The target is an archaeal methyltransferase small domain-containing protein.

Target sequence: MLRDFYRGVEVLICPGVYHPAEDTYLLVDGVMDHLPPGEGRSFLEVGSGTGMVTVAAALRGYSVHFCDLNPRAVLCTRENLRRAGLEGEEIDPEEFFEGEGGAYDVIVFNPPYLPGRVEGEEWERLALEGGGPRGRGVIERFLRALPGQMGRSSVALLILSSLNSPSEIKEVHPELSFEILKNLTMGLETLYLVEIRAVGEHFSTIQR

Starting minibinder sequence: DERERYRAAGYARRGFAVAIYFLENDVPRDPDAAREVIRRVRDRFAALMSPKYAERFGRSLEELLEEYLRRLA

Structure prediction before any mutation:
Amino acid sequence: MLRDFYRGVEVLICPGVYHPAEDTYLLVDGVMDHLPPGEGRSFLEVGSGTGMVTVAAALRGYSVHFCDLNPRAVLCTRENLRRAGLEGEEIDPEEFFEGEGGAYDVIVFNPPYLPGRVEGEEWERLALEGGGPRGRGVIERFLRALPGQMGRSSVALLILSSLNSPSEIKEVHPELSFEILKNLTMGLETLYLVEIRAVGEHFSTIQR
Amino acid sequence: DERERYRAAGYARRGFAVAIYFLENDVPRDPDAAREVIRRVRDRFAALMSPKYAERFGRSLEELLEEYLRRLA
Repeated sequence: MLRDFYRGVEVLICPGVYHPAEDTYLLVDGVMDHLPPGEGRSFLEVGSGTGMVTVAAALRGYSVHFCDLNPRAVLCTRENLRRAGLEGEEIDPEEFFEGEGGAYDVIVFNPPYLPGRVEGEEWERLALEGGGPRGRGVIERFLRALPGQMGRSSVALLILSSLNSPSEIKEVHPELSFEILKNLTMGLETLYLVEIRAVGEHFSTIQR
Repeated sequence: DERERYRAAGYARRGFAVAIYFLENDVPRDPDAAREVIRRVRDRFAALMSPKYAERFGRSLEELLEEYLRRLA
């Protein structure tokens, strides 16, 4: 069974699940370096994959929740939480994307963000294809749902690529504020760890 | 091994998508600029994989470049 290890988090890499990579590690850095201690706070990872980021948040004391469209990823996240002696709650992805439920204190997402079609098995395409010529399809669905899942003090962490044109994304979402916390240049592409908050009255009044 | 194969495939897919993006959107109709995009993508991502997979990746990028140059002619 393949394994990976980053900053004190060990995960099994289950068959048919996205392997942790530089984008995953950047999001772990976000959880470790840019979030408050987790005690008394709720956390949701959308697209949990192996659960490396979810495990990192649980180790920091968050009450963790997770979802993934890939059922193998859900099982993999559960197993990695169990192996670390930690607990977490699976939610239905529709609960997030259909705007149901209450706010989380922290929401994180490492989205599929590659433009165009990616060759590979279905699970690989699901993990990598962002949709559309700029790879923003899935990202845009997430951002539209996001305010309904955030309270006044909530923060979201999102991985974006320079291929997605983050400035254009920012322009079409005035209900959200965006701050780049960290970036990683990989040749012609830069990955961004982005902090997002709801602005004005665009937040949920129901707390999880 | 299996881990090496999975990682190489992921890097190749990412590199190929990046190359397509730049050739389709940010490179003028200029054969030298296109060759430079392909070279930069190859060099960056090939360094992340073993020689066997780097060679396969390089061949796929050469095919992409040849197709692009044909469309310019």

All structures and binding effects described here are computed predictions, not measurements.

## Trial 1

Q: The starting binder has no reliably modelled placement on the target. What does Y21F/R44A, one mutation in each of its first two helices, do?

A: Predicted affinity increases greatly, and this becomes the working design. Phe21 packs against target Pro115, Arg134 and Leu163, while Ala44 grazes target Met186 and Gly187. Shedding a hydroxyl and a bulky charge may suit these largely nonpolar patches, though neither mutation is tested alone.

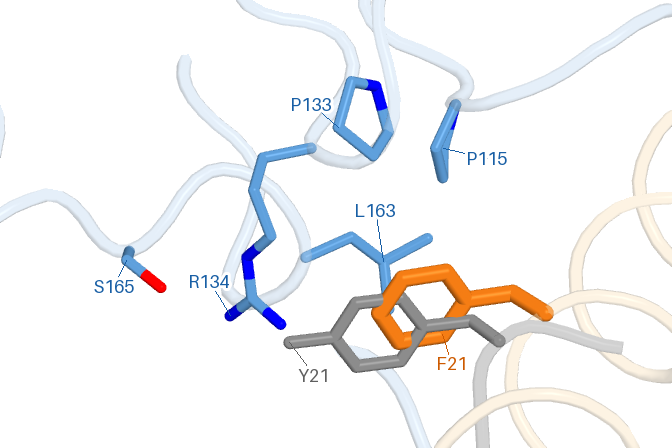
Y21F near target Pro115, Arg134 and Leu163, with the old side chain gray, the new one orange and target residues blue. The close-ups each come from a single predicted structure, whose polar contacts are dashed; the text follows the consensus of the predictions, so the two can differ.

## Trial 2

Q: In helix 1, Arg13 forms a salt bridge with target Glu124 and a hydrogen bond to the Glu119 backbone, while Phe22 rests on target Leu163 and Leu188. How does R13Q/F22V fare?

A: It is strongly disfavored by the calculation, and the binder cannot be placed reliably. Glutamine lacks the charge and valine the reach of the old residues, so either could be responsible.

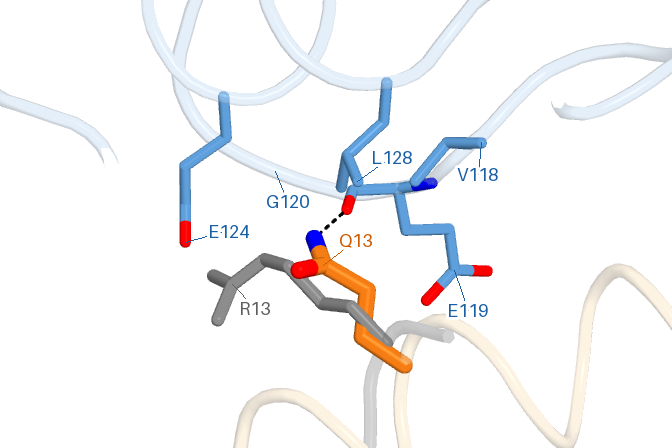
R13Q beside target Glu119, Glu124 and Leu128.

## Trial 3

Q: Binder Arg3 in helix 1 touches target Leu2, and Leu48 in helix 2 brushes target Glu22 and Met186. What follows from R3H/L48D?

A: The variant is expected to be a much weaker binder. No dependable complex emerges, possibly because target Glu22 repels the aspartate.

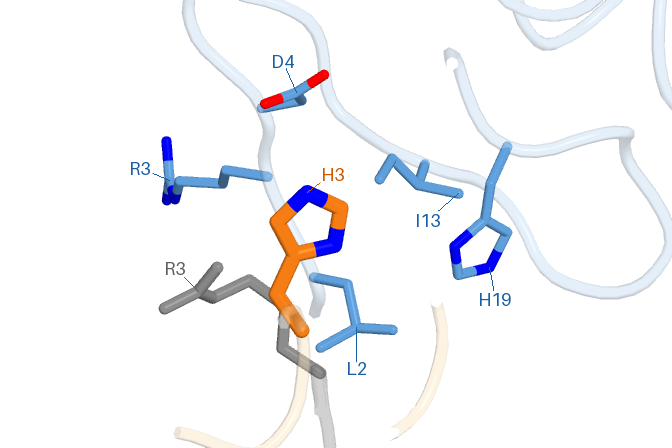
R3H with target Leu2, Ile13 and His19.

## Trial 4

Q: What about L48R alone, replacing that leucine at the edge of target Glu22 and Met186?

A: It is predicted to bind more tightly and is carried forward. Arg48 forms a salt bridge with Glu22 and lies against Met186, so its charged tip and long stem probably each find a suitable partner.

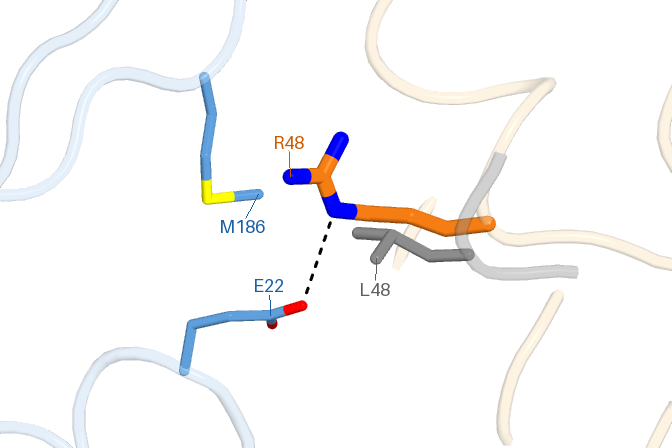
L48R next to target Glu22 and Met186.

## Trial 5

Q: Arg13 pairs with target Glu124, and Phe21 sits against target Pro115, Arg134 and Leu163. What is the effect of R13H/F21Q?

A: Predicted affinity decreases sharply. His13 keeps the hydrogen bond to target Glu119 but loses the salt bridge, and Gln21 touches only Leu163. Lost charge pairing and reduced nonpolar packing may both contribute.

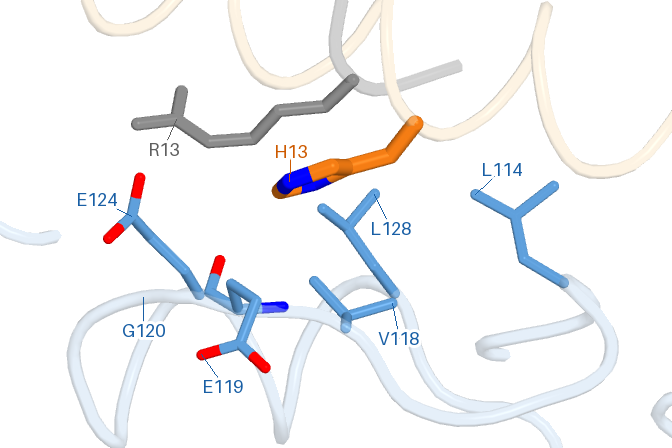
R13H among target Val118, Glu119 and Glu124.

## Trial 6

Q: In helix 1, Arg7 has no steady partner, while Arg14 hydrogen-bonds to target Tyr113, touches Leu114 and pairs with Glu189. How does R7Y/R14T compare?

A: It is far inferior by the score, with no trustworthy placement. The likelier cause is that short, neutral threonine cannot replace Arg14's contacts.

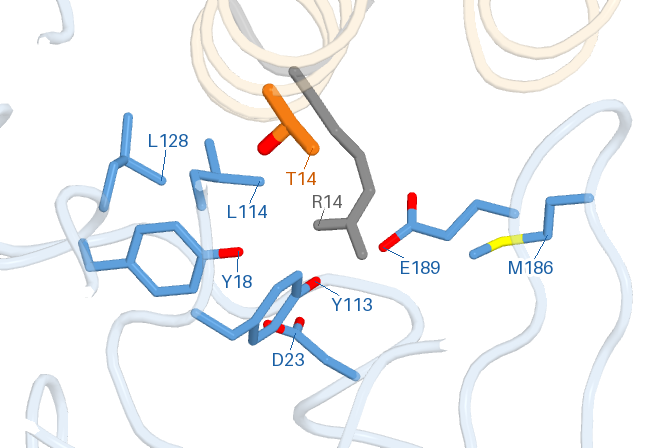
R14T near target Tyr113, Leu114 and Glu189.

## Trial 7

Q: Arg48 engages target Glu22 and Met186, while the binder's loop residue Met49 makes no lasting contact. What does R48H/M49F do?

A: The variant is predicted to bind much more weakly. His48 hydrogen-bonds to Glu22 but loses the salt bridge and the Met186 packing, and Phe49 finds no partner. Histidine is probably too short and too weakly charged here.

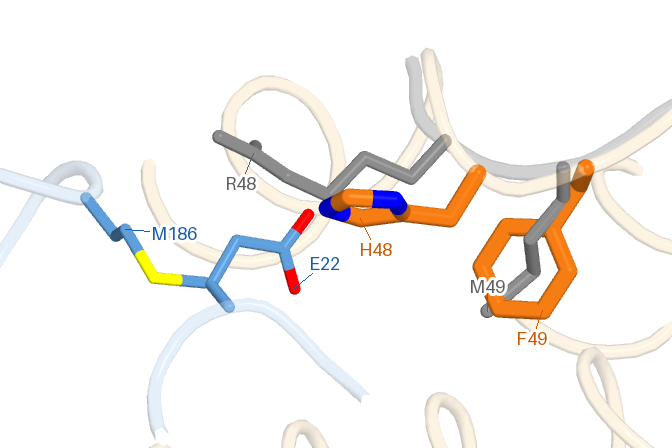
R48H/M49F with target Glu22 and Met186.

## Trial 8

Q: Arg14 contacts target Tyr113, Leu114 and Glu189, and Arg40 in helix 2 leans on target Leu188. What happens with R14F/R40M?

A: The calculation heavily disfavors it and yields no reliable complex. Both replacements are nonpolar, so losing Arg14's polar bonds is a plausible cause, though position 40 may matter too.

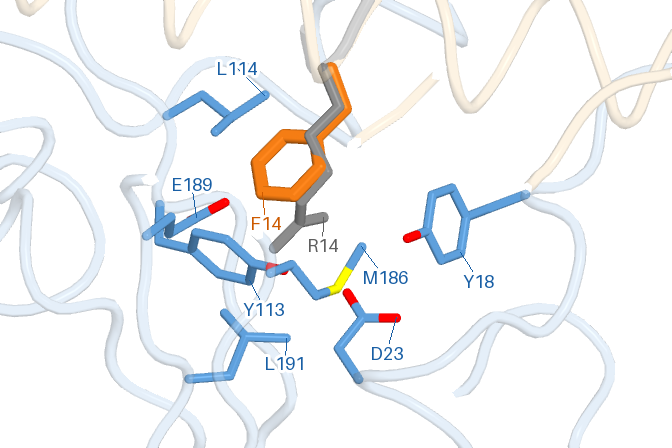
R14F, laid onto the earlier design's pose, near target Tyr113, Leu114 and Glu189.

## Trial 9

Q: Binder Arg3 touches target Leu2, and Phe21 meets target Pro115, Arg134 and Leu163. Where does R3G/F21M lead?

A: Predicted affinity decreases greatly, and the binder's placement becomes uncertain. Glycine may loosen helix 1, and flexible methionine may substitute poorly for a flat ring.

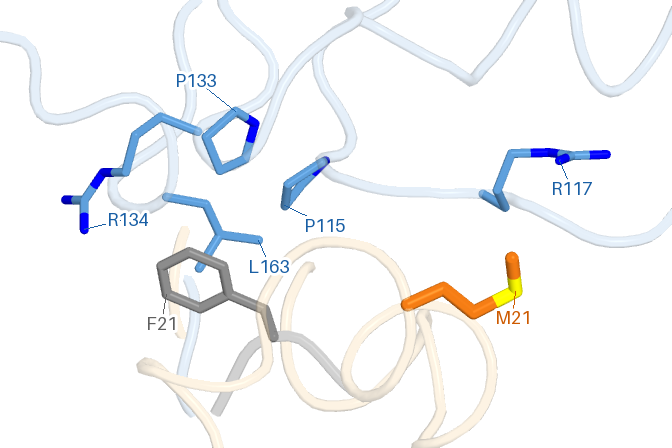
F21M, overlaid on the earlier design's pose, with target Pro115, Arg134 and Leu163.

## Trial 10

Q: Early in helix 1, binder Arg3 and Tyr6 lie against target Leu2 and His19, respectively. How does R3L/Y6Q fare?

A: It is superior by the score and becomes the working design. Leu3 lightly touches target Leu2, Arg3, Ile13 and His19, while Gln6 keeps the His19 packing and adds a hydrogen bond to it. That bond may help, but the two mutations are not separated.

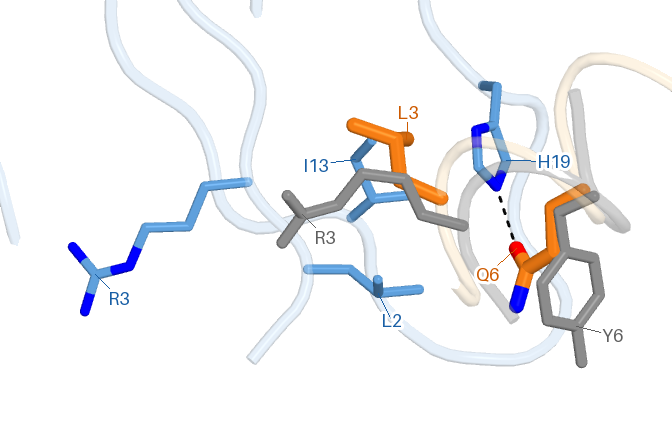
R3L/Y6Q beside target Leu2, Arg3, Ile13 and His19.

## Trial 11

Q: Arg48 pairs with target Glu22 and rests on Met186. What does the charge reversal R48E do?

A: A much weaker binder is expected, and no convincing complex forms. Repulsion from Glu22 is the likely reason, consistent with the earlier aspartate variant.

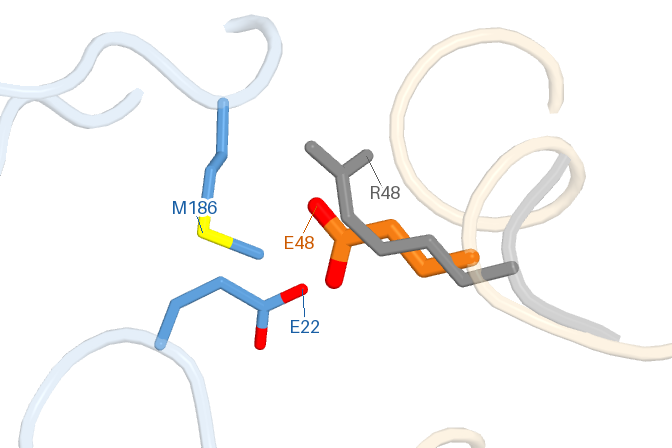
R48E, laid onto the earlier design's pose, beside target Glu22 and Met186.

## Trial 12

Q: Phe21 spans target Pro115, Arg134 and Leu163. What does F21M do by itself?

A: It is strongly disfavored by the calculation. Met21 retains Pro115 and Leu163 but loses Arg134, and binder Gln6 parts from target His19. Hydrophobicity alone seems insufficient, perhaps because a ring offers arginine a broad face to lie against.

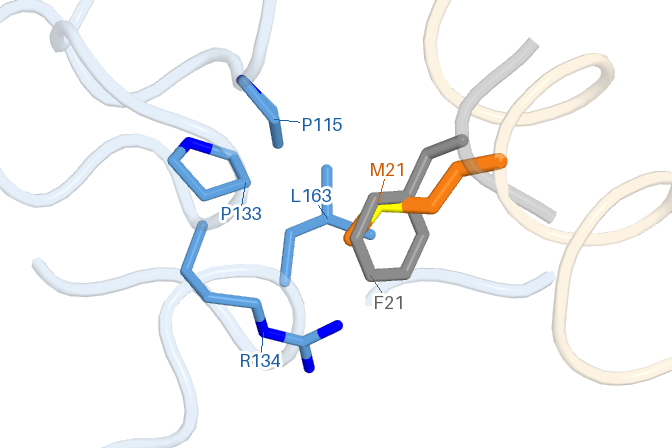
F21M among target Pro115, Arg134 and Leu163.

## Trial 13

Q: Phe22 touches both Leu163 and Leu188 of the target. How does F22L compare?

A: It is predicted to bind far more weakly. Leu22 reaches only Leu188, suggesting that a smaller side chain fills this nonpolar patch less well.

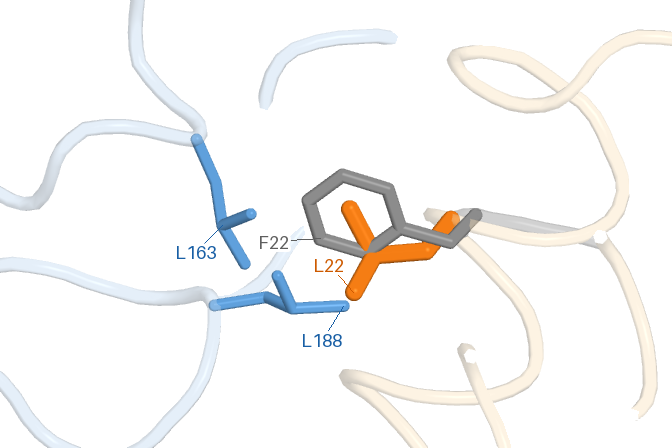
F22L with target Leu163 and Leu188.

## Trial 14

Q: What happens when F21E puts an acid in place of the ring that contacts target Pro115, Arg134 and Leu163?

A: Predicted affinity decreases steeply. Glu21 touches only Pro115 and forms no salt bridge with Arg134. The site appears to reward aromatic packing over an opposite charge.

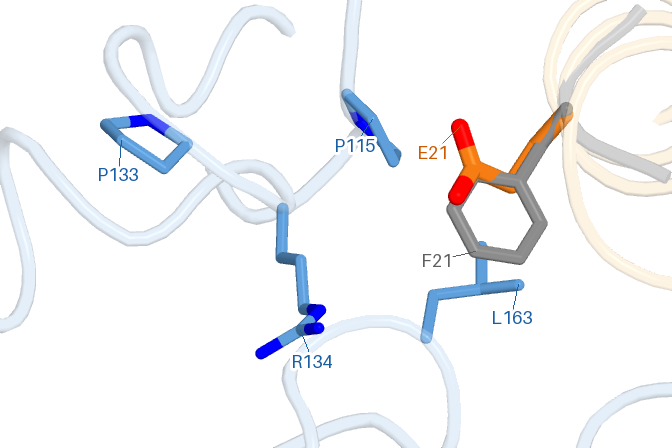
F21E near target Pro115, Arg134 and Leu163.

## Trial 15

Q: Gln6 hydrogen-bonds to target His19, and Arg13 bonds with target Glu119 and Glu124. What comes of Q6Y/R13Y?

A: The variant is inferior by the score. Tyr6 packs against target Ile13 and Trp123 and hydrogen-bonds to the backbone of Cys14, Gly16 and Val17. Tyr13 lies against target residues including Leu114, Val118 and Leu128, but lacks arginine's salt bridge and hydrogen bond. Those losses may outweigh the added contacts.

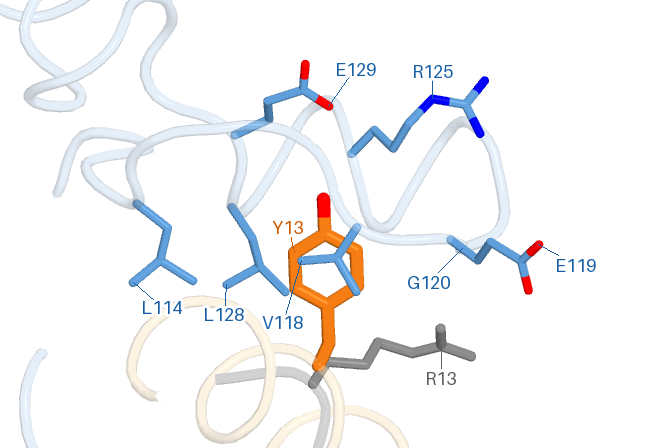
R13Y among target Leu114, Val118, Glu119 and Leu128.

## Trial 16

Q: Phe22 covers target Leu163 and Leu188, and Arg48 engages target Glu22 and Met186. What does the combination F22L/R48E do?

A: It is expected to be a far weaker binder, as with each mutation alone. Glu48 has no steady contact, and binder Arg13 loses several of its own. Leu22 touches both leucines this time, so the charge reversal, perhaps with looser packing, probably accounts for the drop.

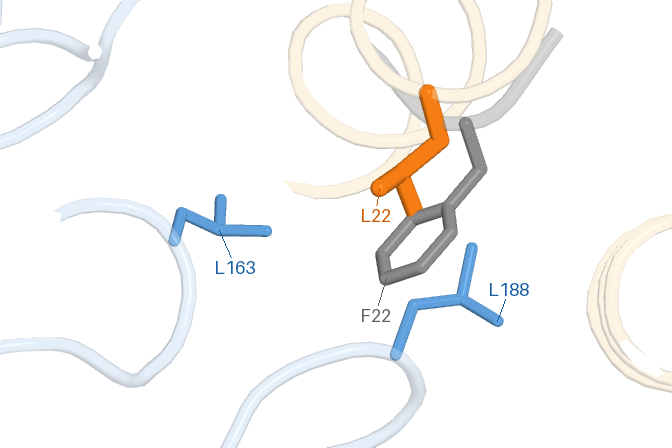
F22L beside target Leu163 and Leu188.

## Trial 17

Q: Ile20 in helix 1 has no steady partner, and Val37 in helix 2 rests on target Leu188. What is the effect of I20R/V37S?

A: The calculation favors it, and both mutations join the working design. Arg20 hydrogen-bonds to the backbone of target Pro115 and Arg117. Ser37 only skims Leu188, which binder Val41 now contacts. Arginine's reach to the backbone plausibly helps, although its effect is not isolated and contacts also shift around binder Arg14.

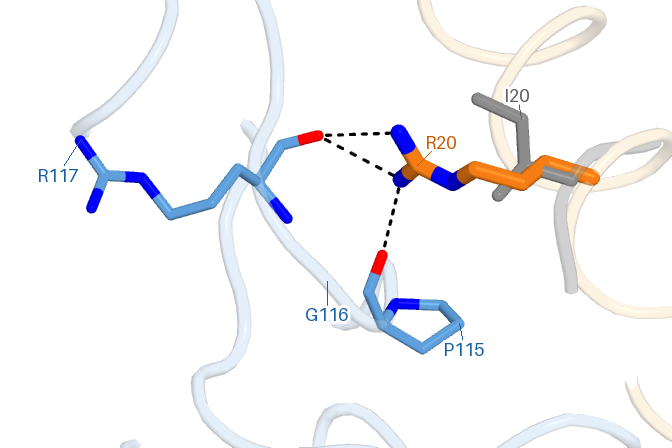
I20R next to target Pro115, Gly116 and Arg117.

## Trial 18

Q: Gln6 now hydrogen-bonds to the backbone of target Gly16 and Val17 and touches Trp123, while Arg20 bonds to target Pro115 and Arg117. How does Q6I/R20Y fare?

A: It is predicted to bind much more weakly, so the working design stands. Ile6 merely grazes target Leu2 and His19, and Tyr20 makes no lasting contact. Losing backbone hydrogen bonds at both sites is the probable cause.

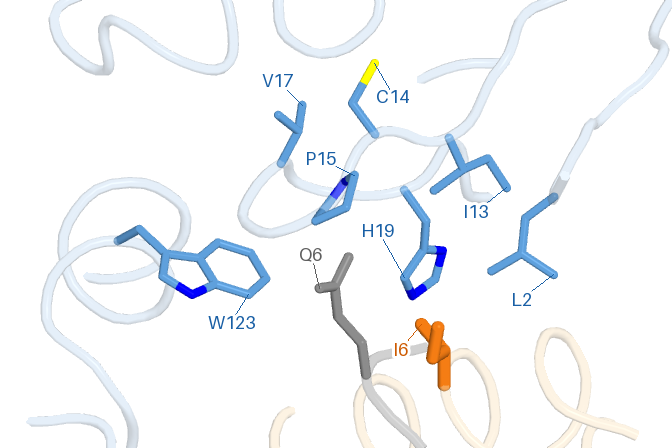
Q6I with target Leu2, Val17, His19 and Trp123.

## The overall best design

The best of the series is the trial 17 variant, which differs from the start by R3L/Y6Q/I20R/Y21F/V37S/R44A/L48R. It has a confidently modelled interface and is predicted to bind far more tightly than the starting binder.

Final sequence: DELERQRAAGYARRGFAVARFFLENDVPRDPDAARESIRRVRDAFAARMSPKYAERFGRSLEELLEEYLRRLA

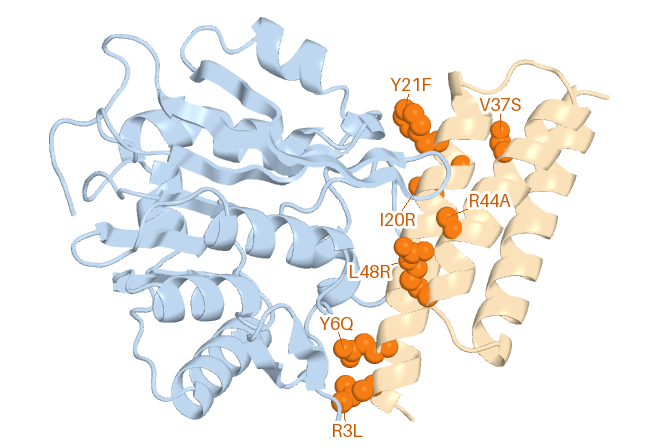
The whole final complex, with the target pale blue, the binder pale orange and side chains that differ from the start as orange spheres.

## What this target wants from a binder

The predictions favor two neighboring phenylalanines on helix 1: Phe21 against target Pro115, Arg134 and Leu163, and Phe22 across target Leu163 and Leu188. Even methionine at 21 or leucine at 22 carries a large predicted cost. On helix 2, they favor a long, positive side chain at 48 that reaches both target Glu22 and Met186. Single mutations support all three preferences.

Evidence from paired mutations is less direct. It points to arginine at binder position 13 for target Glu119 and Glu124, at 14 for nearby target acids (Glu22 in the final model), and at 20 for the backbone of target Pro115 and Arg117. Hydrogen-bonding glutamine at 6 and small alanine at 44 also belong to favored pairs.

The calculations argue against acids at binder positions 21 and 48, against giving up either phenylalanine ring, and against trading the interface arginines' polar bonds for packing alone.